The target is a BadM/Rrf2 family transcriptional regulator from Thermotogales.

Target sequence: MAITMKSEYAIKIMILIAVENKRVNAREIVKKCRERLPLEFAEKILADLARNGILHAYRGRGGGYELAKKLDEITVYDVVSSVDNPSDTIKCFVDINDKATSPESCTVNKIWESVLEKMQEILKSITLKELTEDYLARCQS

Starting minibinder sequence: HPLFLRLLRMEDYEERRRIVRERIDSVLDRLERRSSGEEAKQIREFRAQVDRAFEKNPGGSFFAMLLAVALPD

Predicted starting complex, target first:
């Protein structure tokens, strides 16, 4: 339901953190996000990103989140896979017709496998550095 | 990946959904024209699965964007 929204918000949150280039808390991120982003939802996304080593989380007063890796070492795939699983979405759609266990279903599976591999390739080919540079260029014009 | 980046930064989600759907249909139409027999039937079945995905997940624009870019030429 919100799986693809969570991935899009995660990407936007990471761009905001990259632009700030310092430790920020969830409230600061929500304040800077032009879209309405519930604080609780932002906190869940940030926790997932920290759990997966994309961010460092710091507890206590003055705590927050900061990048754990360089911008060119973080891909869109890393961000999306931390909060979602794009390959599971594809498998769910294919598995809906699991009653078709005949050889004819092999062709459909090969199409989905090819699409899945390309999807992963696309996500792995885009770094947070590229996204942040694109964001800054767009905001300047 | 210029198409993916363009779609990702769109704020009009209904327009993005329309563009994504049109691209998926266009690619599948071309693939079906270049295929015959069982392959063409399998492409039509794939399209049916994509149709269900759009109906089931109206907020699933991220998956649809990625699919639109990932489909072969």
């Amino acid at each position: 339901m919100a799986i693809t929204m969570k991935s899009e918000y995660a990407i936007k949150i990471m761009i905001l953190i990259a632009v700030e280039n310092k430790r920020v808390n969830a409230r600061e991120i929500v304040k800077k996000c032009r879209e309405r982003l519930p604080l609780e939802f932002a906190e869940k996304i940030l926790a997932d990103l920290a759990r997966n080593g994309i961010l460092h989380a710091y507890r206590g007063r003055g705590g927050g989140y900061e990048l754990a890796k360089k911008l060119d070492e973080i891909t869109v795939y890393d961000v999306v896979s931390s909060v979602d699983n794009p390959s599971d979405t594809i498998k769910c759609f294919v598995d809906i017709n699991d009653k078709a266990t005949s050889p004819e279903s092999c062709t459909v599976n090969k199409i989905w496998e090819s699409v899945l591999e390309k999807m992963q390739e696309i996500l792995k080919s885009i770094t947070l550095k590229e996204l942040t540079e694109d964001y800054l260029a767009r905001c300047q014009s | 990946h210029p198409l993916f980046l363009r779609l990702l930064r769109m704020e009009d989600y209904e327009e993005r959904r329309r563009i994504v759907r049109e691209r998926i249909d266009s690619v599948l139409d071309r693939l079906e024209r270049r295929s015959s027999g069982e392959e063409a039937k399998q492409i039509r079945e794939f399209r049916a699965q994509v149709d269900r995905a759009f109906e089931k997940n109206p907020g699933g624009s991220f998956f649809a964007m990625l699919l639109a870019v990932a489909l072969p030429d």

Every structure and binding outcome here is a computer prediction, and none has been measured.

Q: In the starting binder, loop residue H1 rests on target I122, while in helix 4, M65 grazes target E8 and A70 lies against target K118 and M119. What do H1->Y, M65->H and A70->Y do together?

A: The mutant is a poorer predicted binder, so the starting design remains the parent, the best design so far and the one that receives the next edits. The mutant cannot be placed reliably on the target. Tyrosine may be too bulky for the space alanine occupied, but no single edit can be blamed.

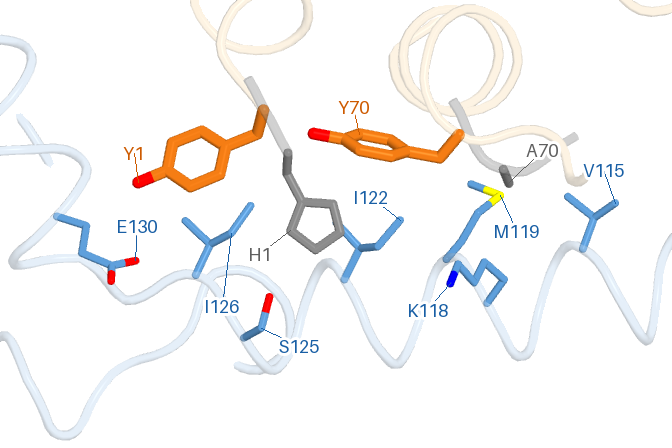
Binder edits A70->Y and H1->Y near target K118, M119, I122 and I126, with old side chains gray, new ones orange and target residues blue. Only one of the repeated predictions is pictured each time, with dashes for its possible hydrogen bonds; the text counts only contacts that most of the models share.

Q: Binder G59, in the loop before helix 4, has no lasting contact with the target. Does G59->N matter?

A: It is predicted to boost binding and is carried forward. N59 only brushes target T4, but binder L8 gains contact with target E8, and binder L67 with target W112. The benefit may be indirect, with a less flexible residue steadying the loop.

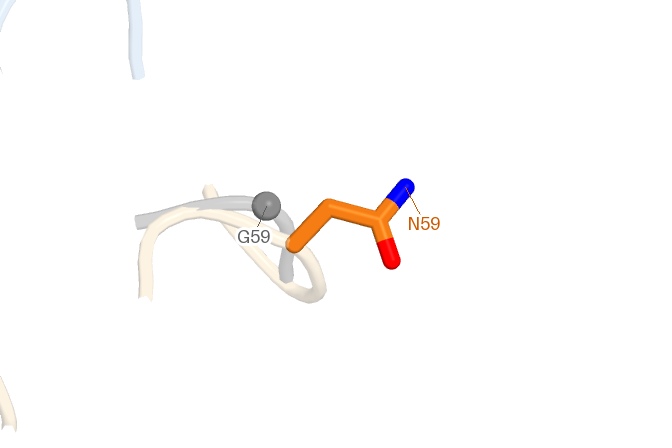
Binder edit G59->N, with no target residue near enough to draw.

Q: Binder R9 in helix 1 forms a salt bridge with target D134, close to the like charge of target R138. Binder R16 in helix 2 pairs with target E8. What follows from R9->Q and R16->N?

A: This mutant underperforms in silico, and the parent stays. Q9 still touches target D134, but both salt bridges vanish, the binder shifts, and its Y13 loses a hydrogen bond to target K12. Shorter, neutral amides probably cannot replace arginine opposite these acidic residues.

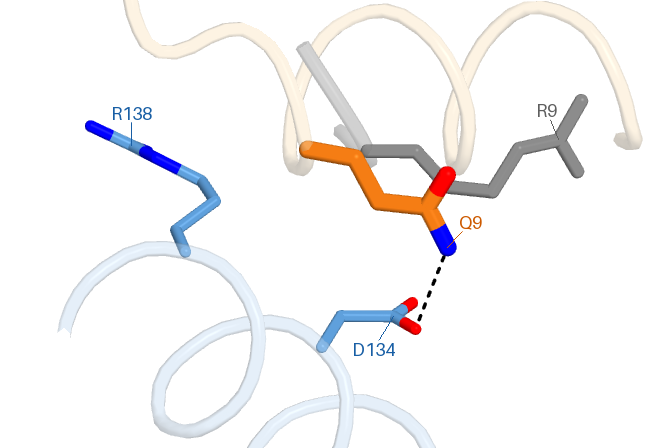
Binder edit R9->Q beside target D134 and R138, with the old binder laid onto the new pose.

Q: Binder E38 in helix 3 makes no consistent target contact, and loop residue G60 just reaches target T4. How does a mutant with E38->R and G60->D fare?

A: It is a better predicted binder and becomes the parent. R38 still has no steady partner, whereas D60 settles against target T4 and F93, and binder N57 also meets F93. Binder F62 and L66 give up target L123 and I122, respectively. The added loop packing is a plausible cause, although the charge reversal at position 38 could contribute.

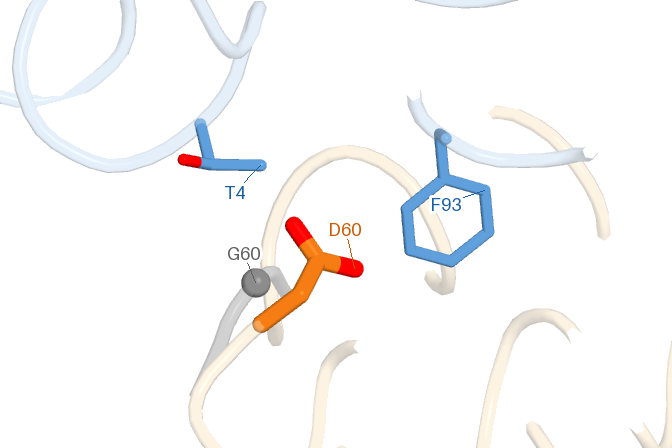
Binder edit G60->D with target T4 and F93.

Q: Binder Q42 in helix 3 leans on target T107. What is the effect of trimming it with Q42->A?

A: Predicted binding is essentially unchanged, and the parent is kept. Alanine still reaches target T107, and binder F63 picks up target W112. The glutamine amide seems to add little here.

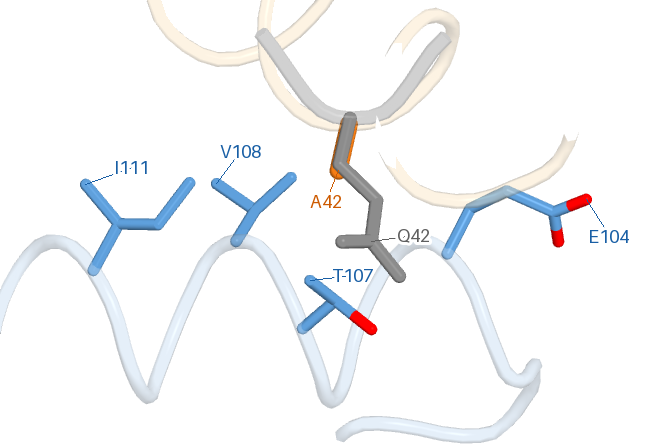
Binder edit Q42->A among target E104, T107, V108 and I111.

Q: Binder F4 in helix 1 sits against target L123 and I126, and binder R16 bridges to target E8. What happens with F4->W and R16->V?

A: A much weaker binder is expected, and neither edit is kept. No dependable bound arrangement emerges, so contacts cannot explain the result. Tryptophan might overfill the hydrophobic site, and valine cannot form a salt bridge.

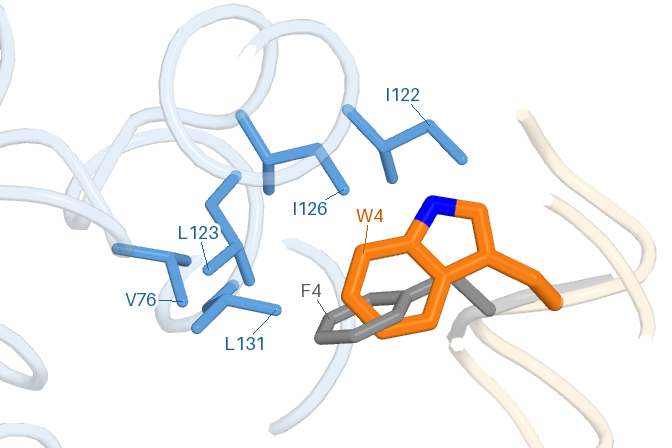
Binder edit F4->W near target V76, L123, I126 and L131.

Q: Binder R9 pairs with target D134, and binder L66 in helix 4 contacts target M119 and L123. How does a mutant carrying R9->I and L66->A compare with the parent?

A: It underperforms by a wide margin in silico and is dropped. I9 lies against target D134, Y135 and R138 without a salt bridge, and A66 keeps target M119 but loses L123. Helix 1 gains some hydrophobic contacts, which apparently cannot offset the lost charge pair and the smaller side chain at position 66.

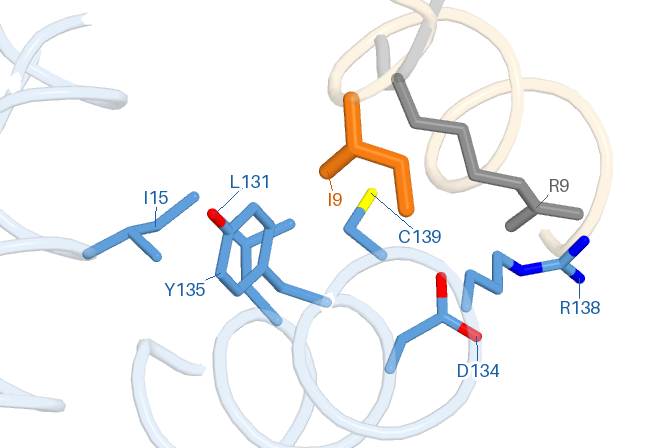
Binder edit R9->I with target L131, D134, Y135 and R138.

Q: In the binder's helix 4, F62 nestles against target S7, E8 and I11, and V69 touches target I122. What comes of F62->R with V69->M?

A: The pair is predicted to diminish binding sharply, so the parent stands. R62 keeps target S7 and forms a salt bridge with target D84, but leaves E8 and I11. M69 still touches target I122. The likelier cost is the loss of the ring's packing, though the two edits are not separated.

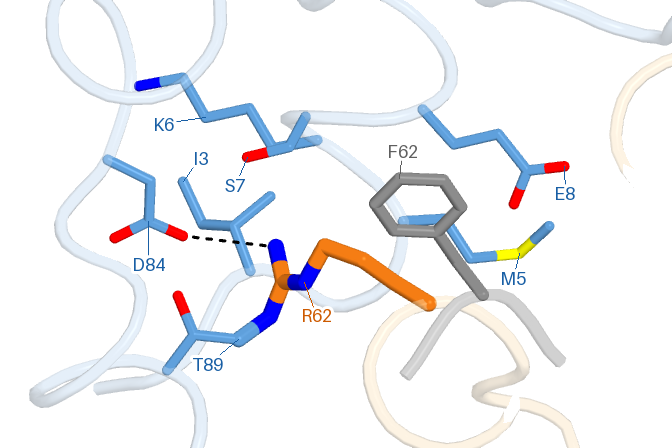
Binder edit F62->R near target S7, E8 and D84.

Q: Binder L8 in helix 1 touches target E8. In helix 4, F63 contacts target I90, F93 and M119, and L66 contacts target M119 and L123. What do L8->E, F63->M and L66->H do?

A: They give a far poorer predicted binder, which is discarded. It has no trustworthy placement on the target. Plausibly the new glutamate repels target E8 and histidine is too polar for its hydrophobic neighbors, while the role of M63 is unknown.

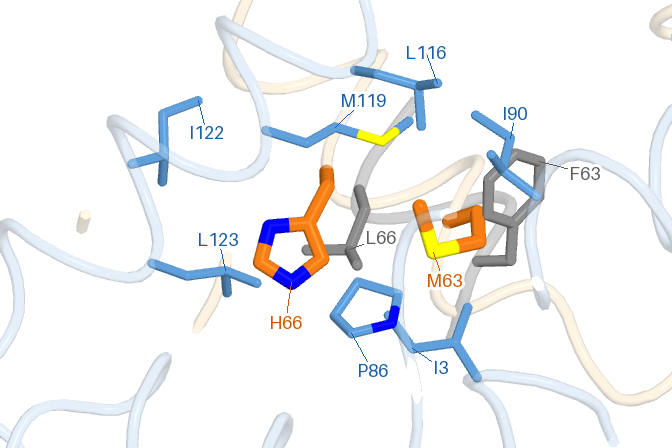
Binder edits F63->M and L66->H near target I90, M119 and L123, with the mutant laid onto the parent's pose.

Q: Binder L8 rests on target E8, and binder L66 on target M119 and L123. What if the edits are L8->S and L66->I?

A: This mutant is expected to be a much weaker binder and is not retained. It adopts a different pose, with a backbone hydrogen bond between S8 and target R138, and I66 against target M119, I122 and L123. One or both leucines may help set the parent's orientation, since serine offers little nonpolar surface and isoleucine branches closer to the backbone.

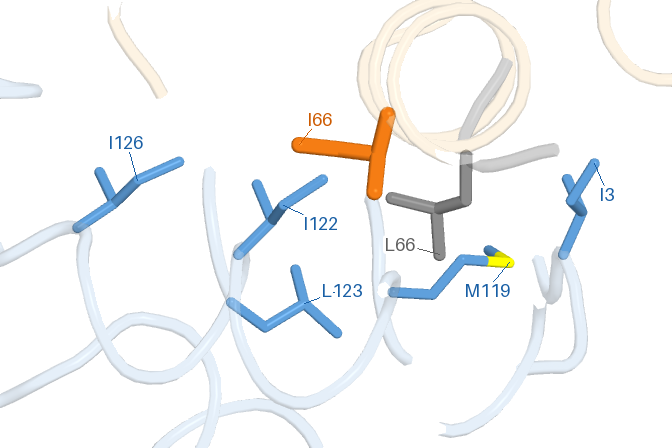
Binder edit L66->I among target M119, I122, L123 and I126.

Q: Binder V69 contacts target I122, and L71, in the loop after helix 4, skims target V115. How do V69->E and L71->M affect the design?

A: They are predicted to diminish binding, leaving the parent in place. Both positions keep their partners, but the binder moves. Its R52 gains a salt bridge with target D98, while its F46 loses target I111 and its V50 and L67 lose target W112. A charge beside the nonpolar target I122 may prompt this loss of hydrophobic packing.

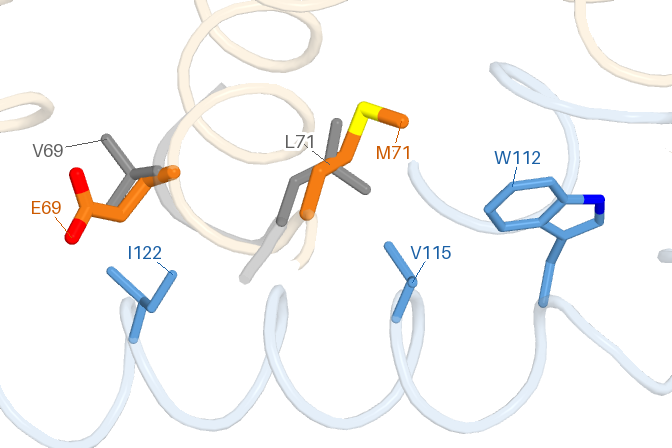
Binder edits V69->E and L71->M with target W112, V115 and I122.

Q: Binder loop residue E11 forms a salt bridge with target R34, and binder F62 covers target S7, E8 and I11. What results from E11->K and F62->R?

A: The result is a poorer predicted binder, and the edits are left behind. K11 now pairs with target E35, and R62 pairs with target E8 while touching target I3 and M5. However, position 62 again loses target I11, and binder V50, N57 and D60 each lose a contact. The new salt bridges seem not to repay that packing.

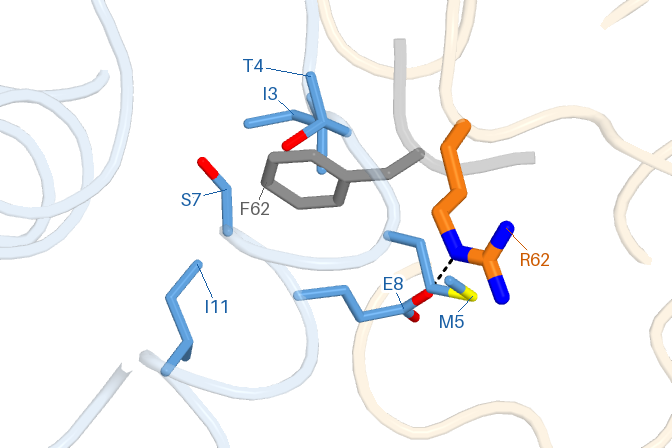
Binder edit F62->R near target I3, M5, E8 and I11.

Q: Binder F4 lies on target L123 and I126, and binder R9 engages target D134 and R138. How does the combination of F4->M and R9->Y perform?

A: It underperforms the parent in silico and is set aside. M4 makes only glancing contact with its two partners. Y9 spreads over target L131, D134, Y135 and R138 and hydrogen bonds to the target backbone. That broader contact probably fails to cover the missing salt bridge, the looser fit at position 4, or both.

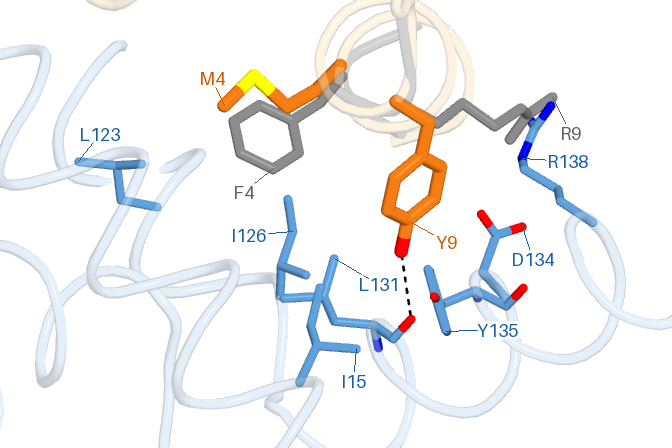
Binder edits R9->Y and F4->M with target L123, I126, L131, D134 and Y135.

Q: Binder L66 meets target M119 and L123, and binder A70 meets target K118 and M119. What happens when L66->V shrinks one and A70->L enlarges the other?

A: A far weaker binder is expected, so the parent continues. V66 no longer reaches target L123, while L70 touches target V115, K118, M119 and I122. Valine may be too short, as alanine may have been, and leucine at position 70 could crowd a closely fitting helix despite its extra contacts.

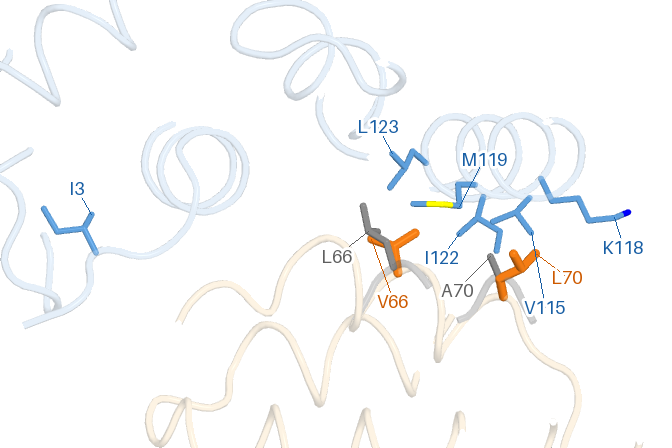
Binder edits A70->L and L66->V against target V115, K118, M119, I122 and L123.

Q: In the binder's helix 1, L5 touches target D134 and L8 touches target E8, while M10 in the next loop grazes target K12. What is the effect of L5->V, L8->Q and M10->R?

A: Together they are predicted to diminish binding greatly, and none is kept. The modelled complex is too uncertain to supply contacts. Losing leucine surface could loosen helix 1, and arginine might be repelled by target K12.

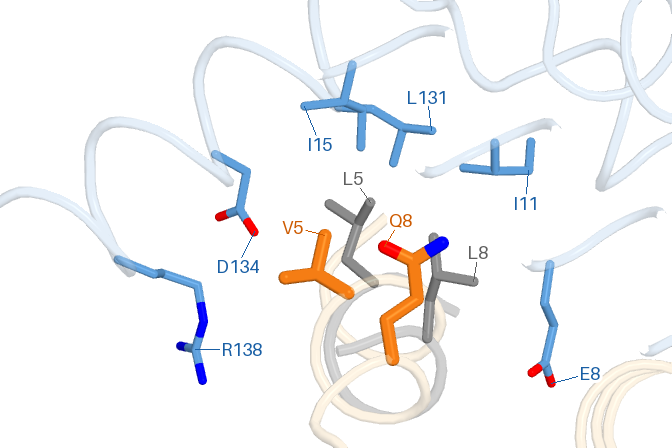
Binder edits L8->Q and L5->V near target E8, I11, L131 and D134.

Q: Binder L5 lies beside target D134, Y13 in helix 2 hydrogen bonds to target K12, and F63 contacts target I90, F93 and M119. What do L5->E, Y13->D and F63->A produce?

A: They produce a much poorer predicted binder, and the parent is unchanged. With no reliable docked structure, the cause remains open. Glutamate could repel target D134, and two large aromatic side chains are removed at once.

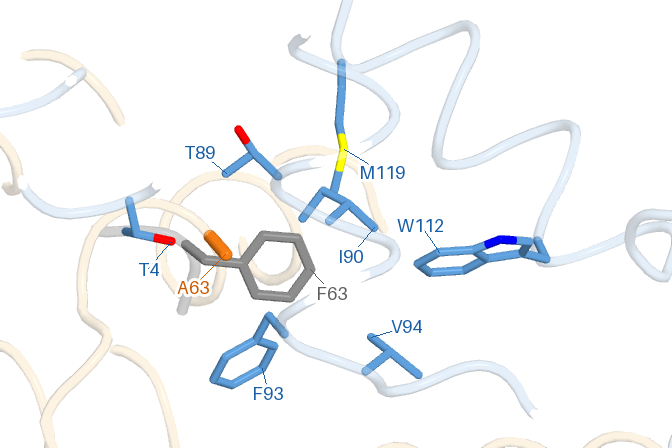
Binder edit F63->A among target T89, I90, F93 and M119.

Q: Binder F4 contacts target L123 and I126. In helix 3, K41 pairs with target E104, and F46 sits among target I111, W112 and V115. How do F4->S, K41->R and F46->W fare?

A: The mutant underperforms severely in silico and is rejected. Its position on the target is unresolved. Arginine preserves the charge at position 41, so suspicion falls more on the small polar serine in a hydrophobic site or on the bulkier ring at position 46.

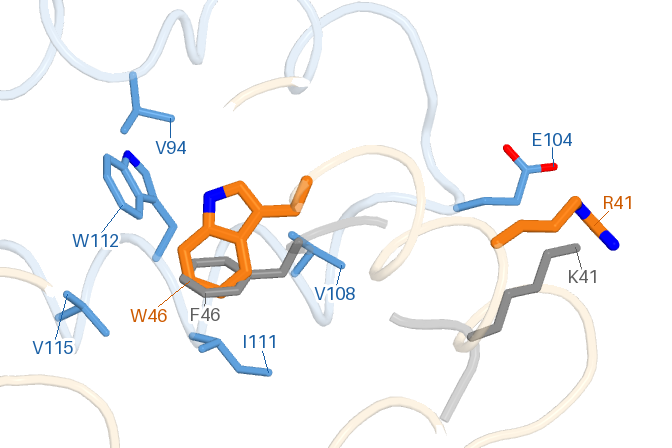
Binder edits F46->W and K41->R with target E104, I111, W112 and V115.

Q: Binder R16 forms a salt bridge with target E8, and binder E45 in helix 3 rests on target V108. What follows when R16->M and E45->V make both nonpolar?

A: The mutant is expected to be a far weaker binder, and the parent is retained. V45 still touches target V108, but M16 has no stable partner, and binder L8 also loses target E8. The broken salt bridge is the likely cause, consistent with the mutants carrying asparagine or valine at position 16.

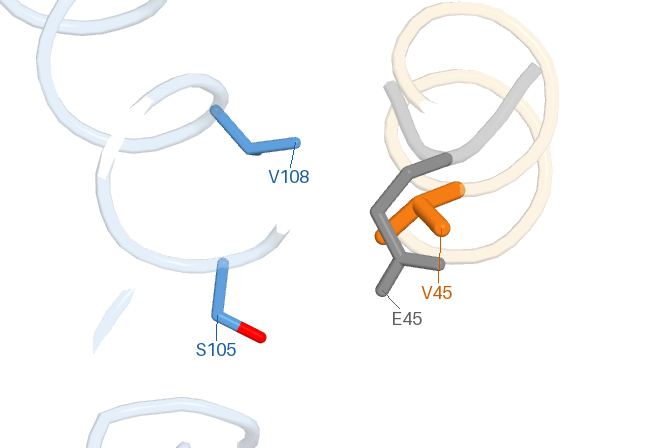
Binder edit E45->V beside target S105 and V108.

Q: In the binder's helix 3, Q42 touches target T107 and Q49 hydrogen bonds to target W112. Binder F63 contacts target I90, F93 and M119. What do Q42->A, Q49->N and F63->P do?

A: This mutant outperforms the parent in silico, and all three edits are carried forward. A42 keeps target T107, N49 only skims target V94, V108 and W112, and P63 fits against target M5, T89 and F93. Binder F4, L8 and Y13 gain target V76, I11 and A2, respectively, while binder L66 and L67 lose target M119. Proline is often tolerated near the start of a helix, and its compact ring may let the binder reseat. Q42->A alone made little difference, so the gain probably involves one or both of the other edits.

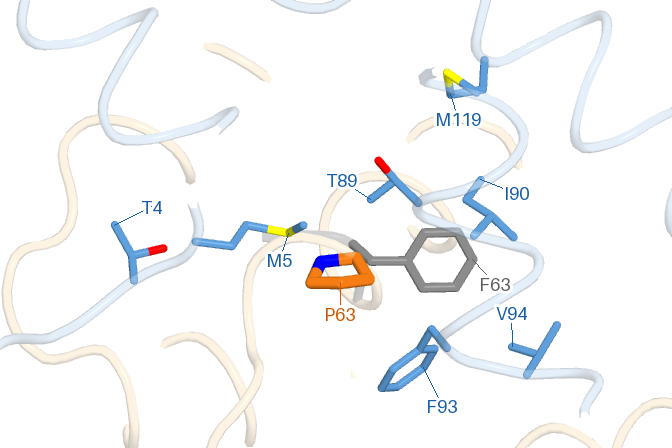
Binder edit F63->P near target M5, T89, I90 and F93.

That mutant is the best design overall and a far better predicted binder than the start. It carries E38->R, Q42->A, Q49->N, G59->N, G60->D and F63->P.

Final sequence: HPLFLRLLRMEDYEERRRIVRERIDSVLDRLERRSSGREAKAIREFRANVDRAFEKNPNDSFPAMLLAVALPD

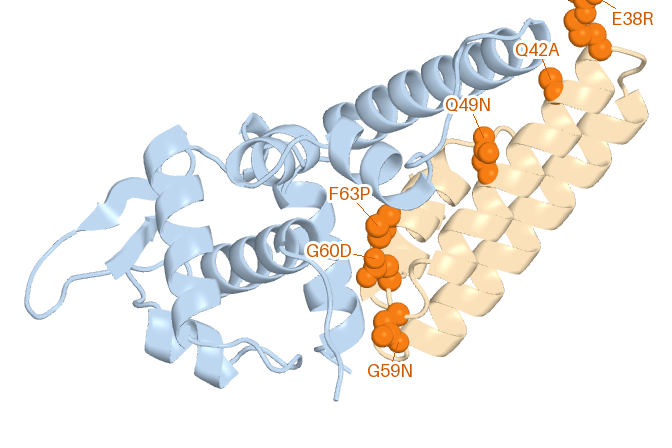
The final complex, with the target pale blue, the binder pale orange and side chains that differ from the start shown as orange spheres.

The predictions favor a closely fitted hydrophobic face. On the binder, this means phenylalanine at position 4 for target V76, L123 and I126, at 46 for target I111, W112 and V115, and at 62 for the patch around target I11. It also means leucine at 8 and 66, valine at 69 against target I122, and a small alanine at 70 against target K118 and M119. Most of these preferences are inferred from mutants with several edits.

Around that face, the predictions favor keeping binder R9 paired with target D134, binder R16 with target E8, and binder Y13 hydrogen bonded to target K12. Near target F93, they favor a binder loop with N59 and D60, followed by P63 in combination with N49. Binder position 42 accepts either glutamine or alanine.

The modelled results argue against removing those arginines, putting charged or polar residues into the hydrophobic face, and resizing binder positions 4, 66 or 70. New contacts alone are a poor guide, since several mutants gain salt bridges or packing and are still poorer predicted binders.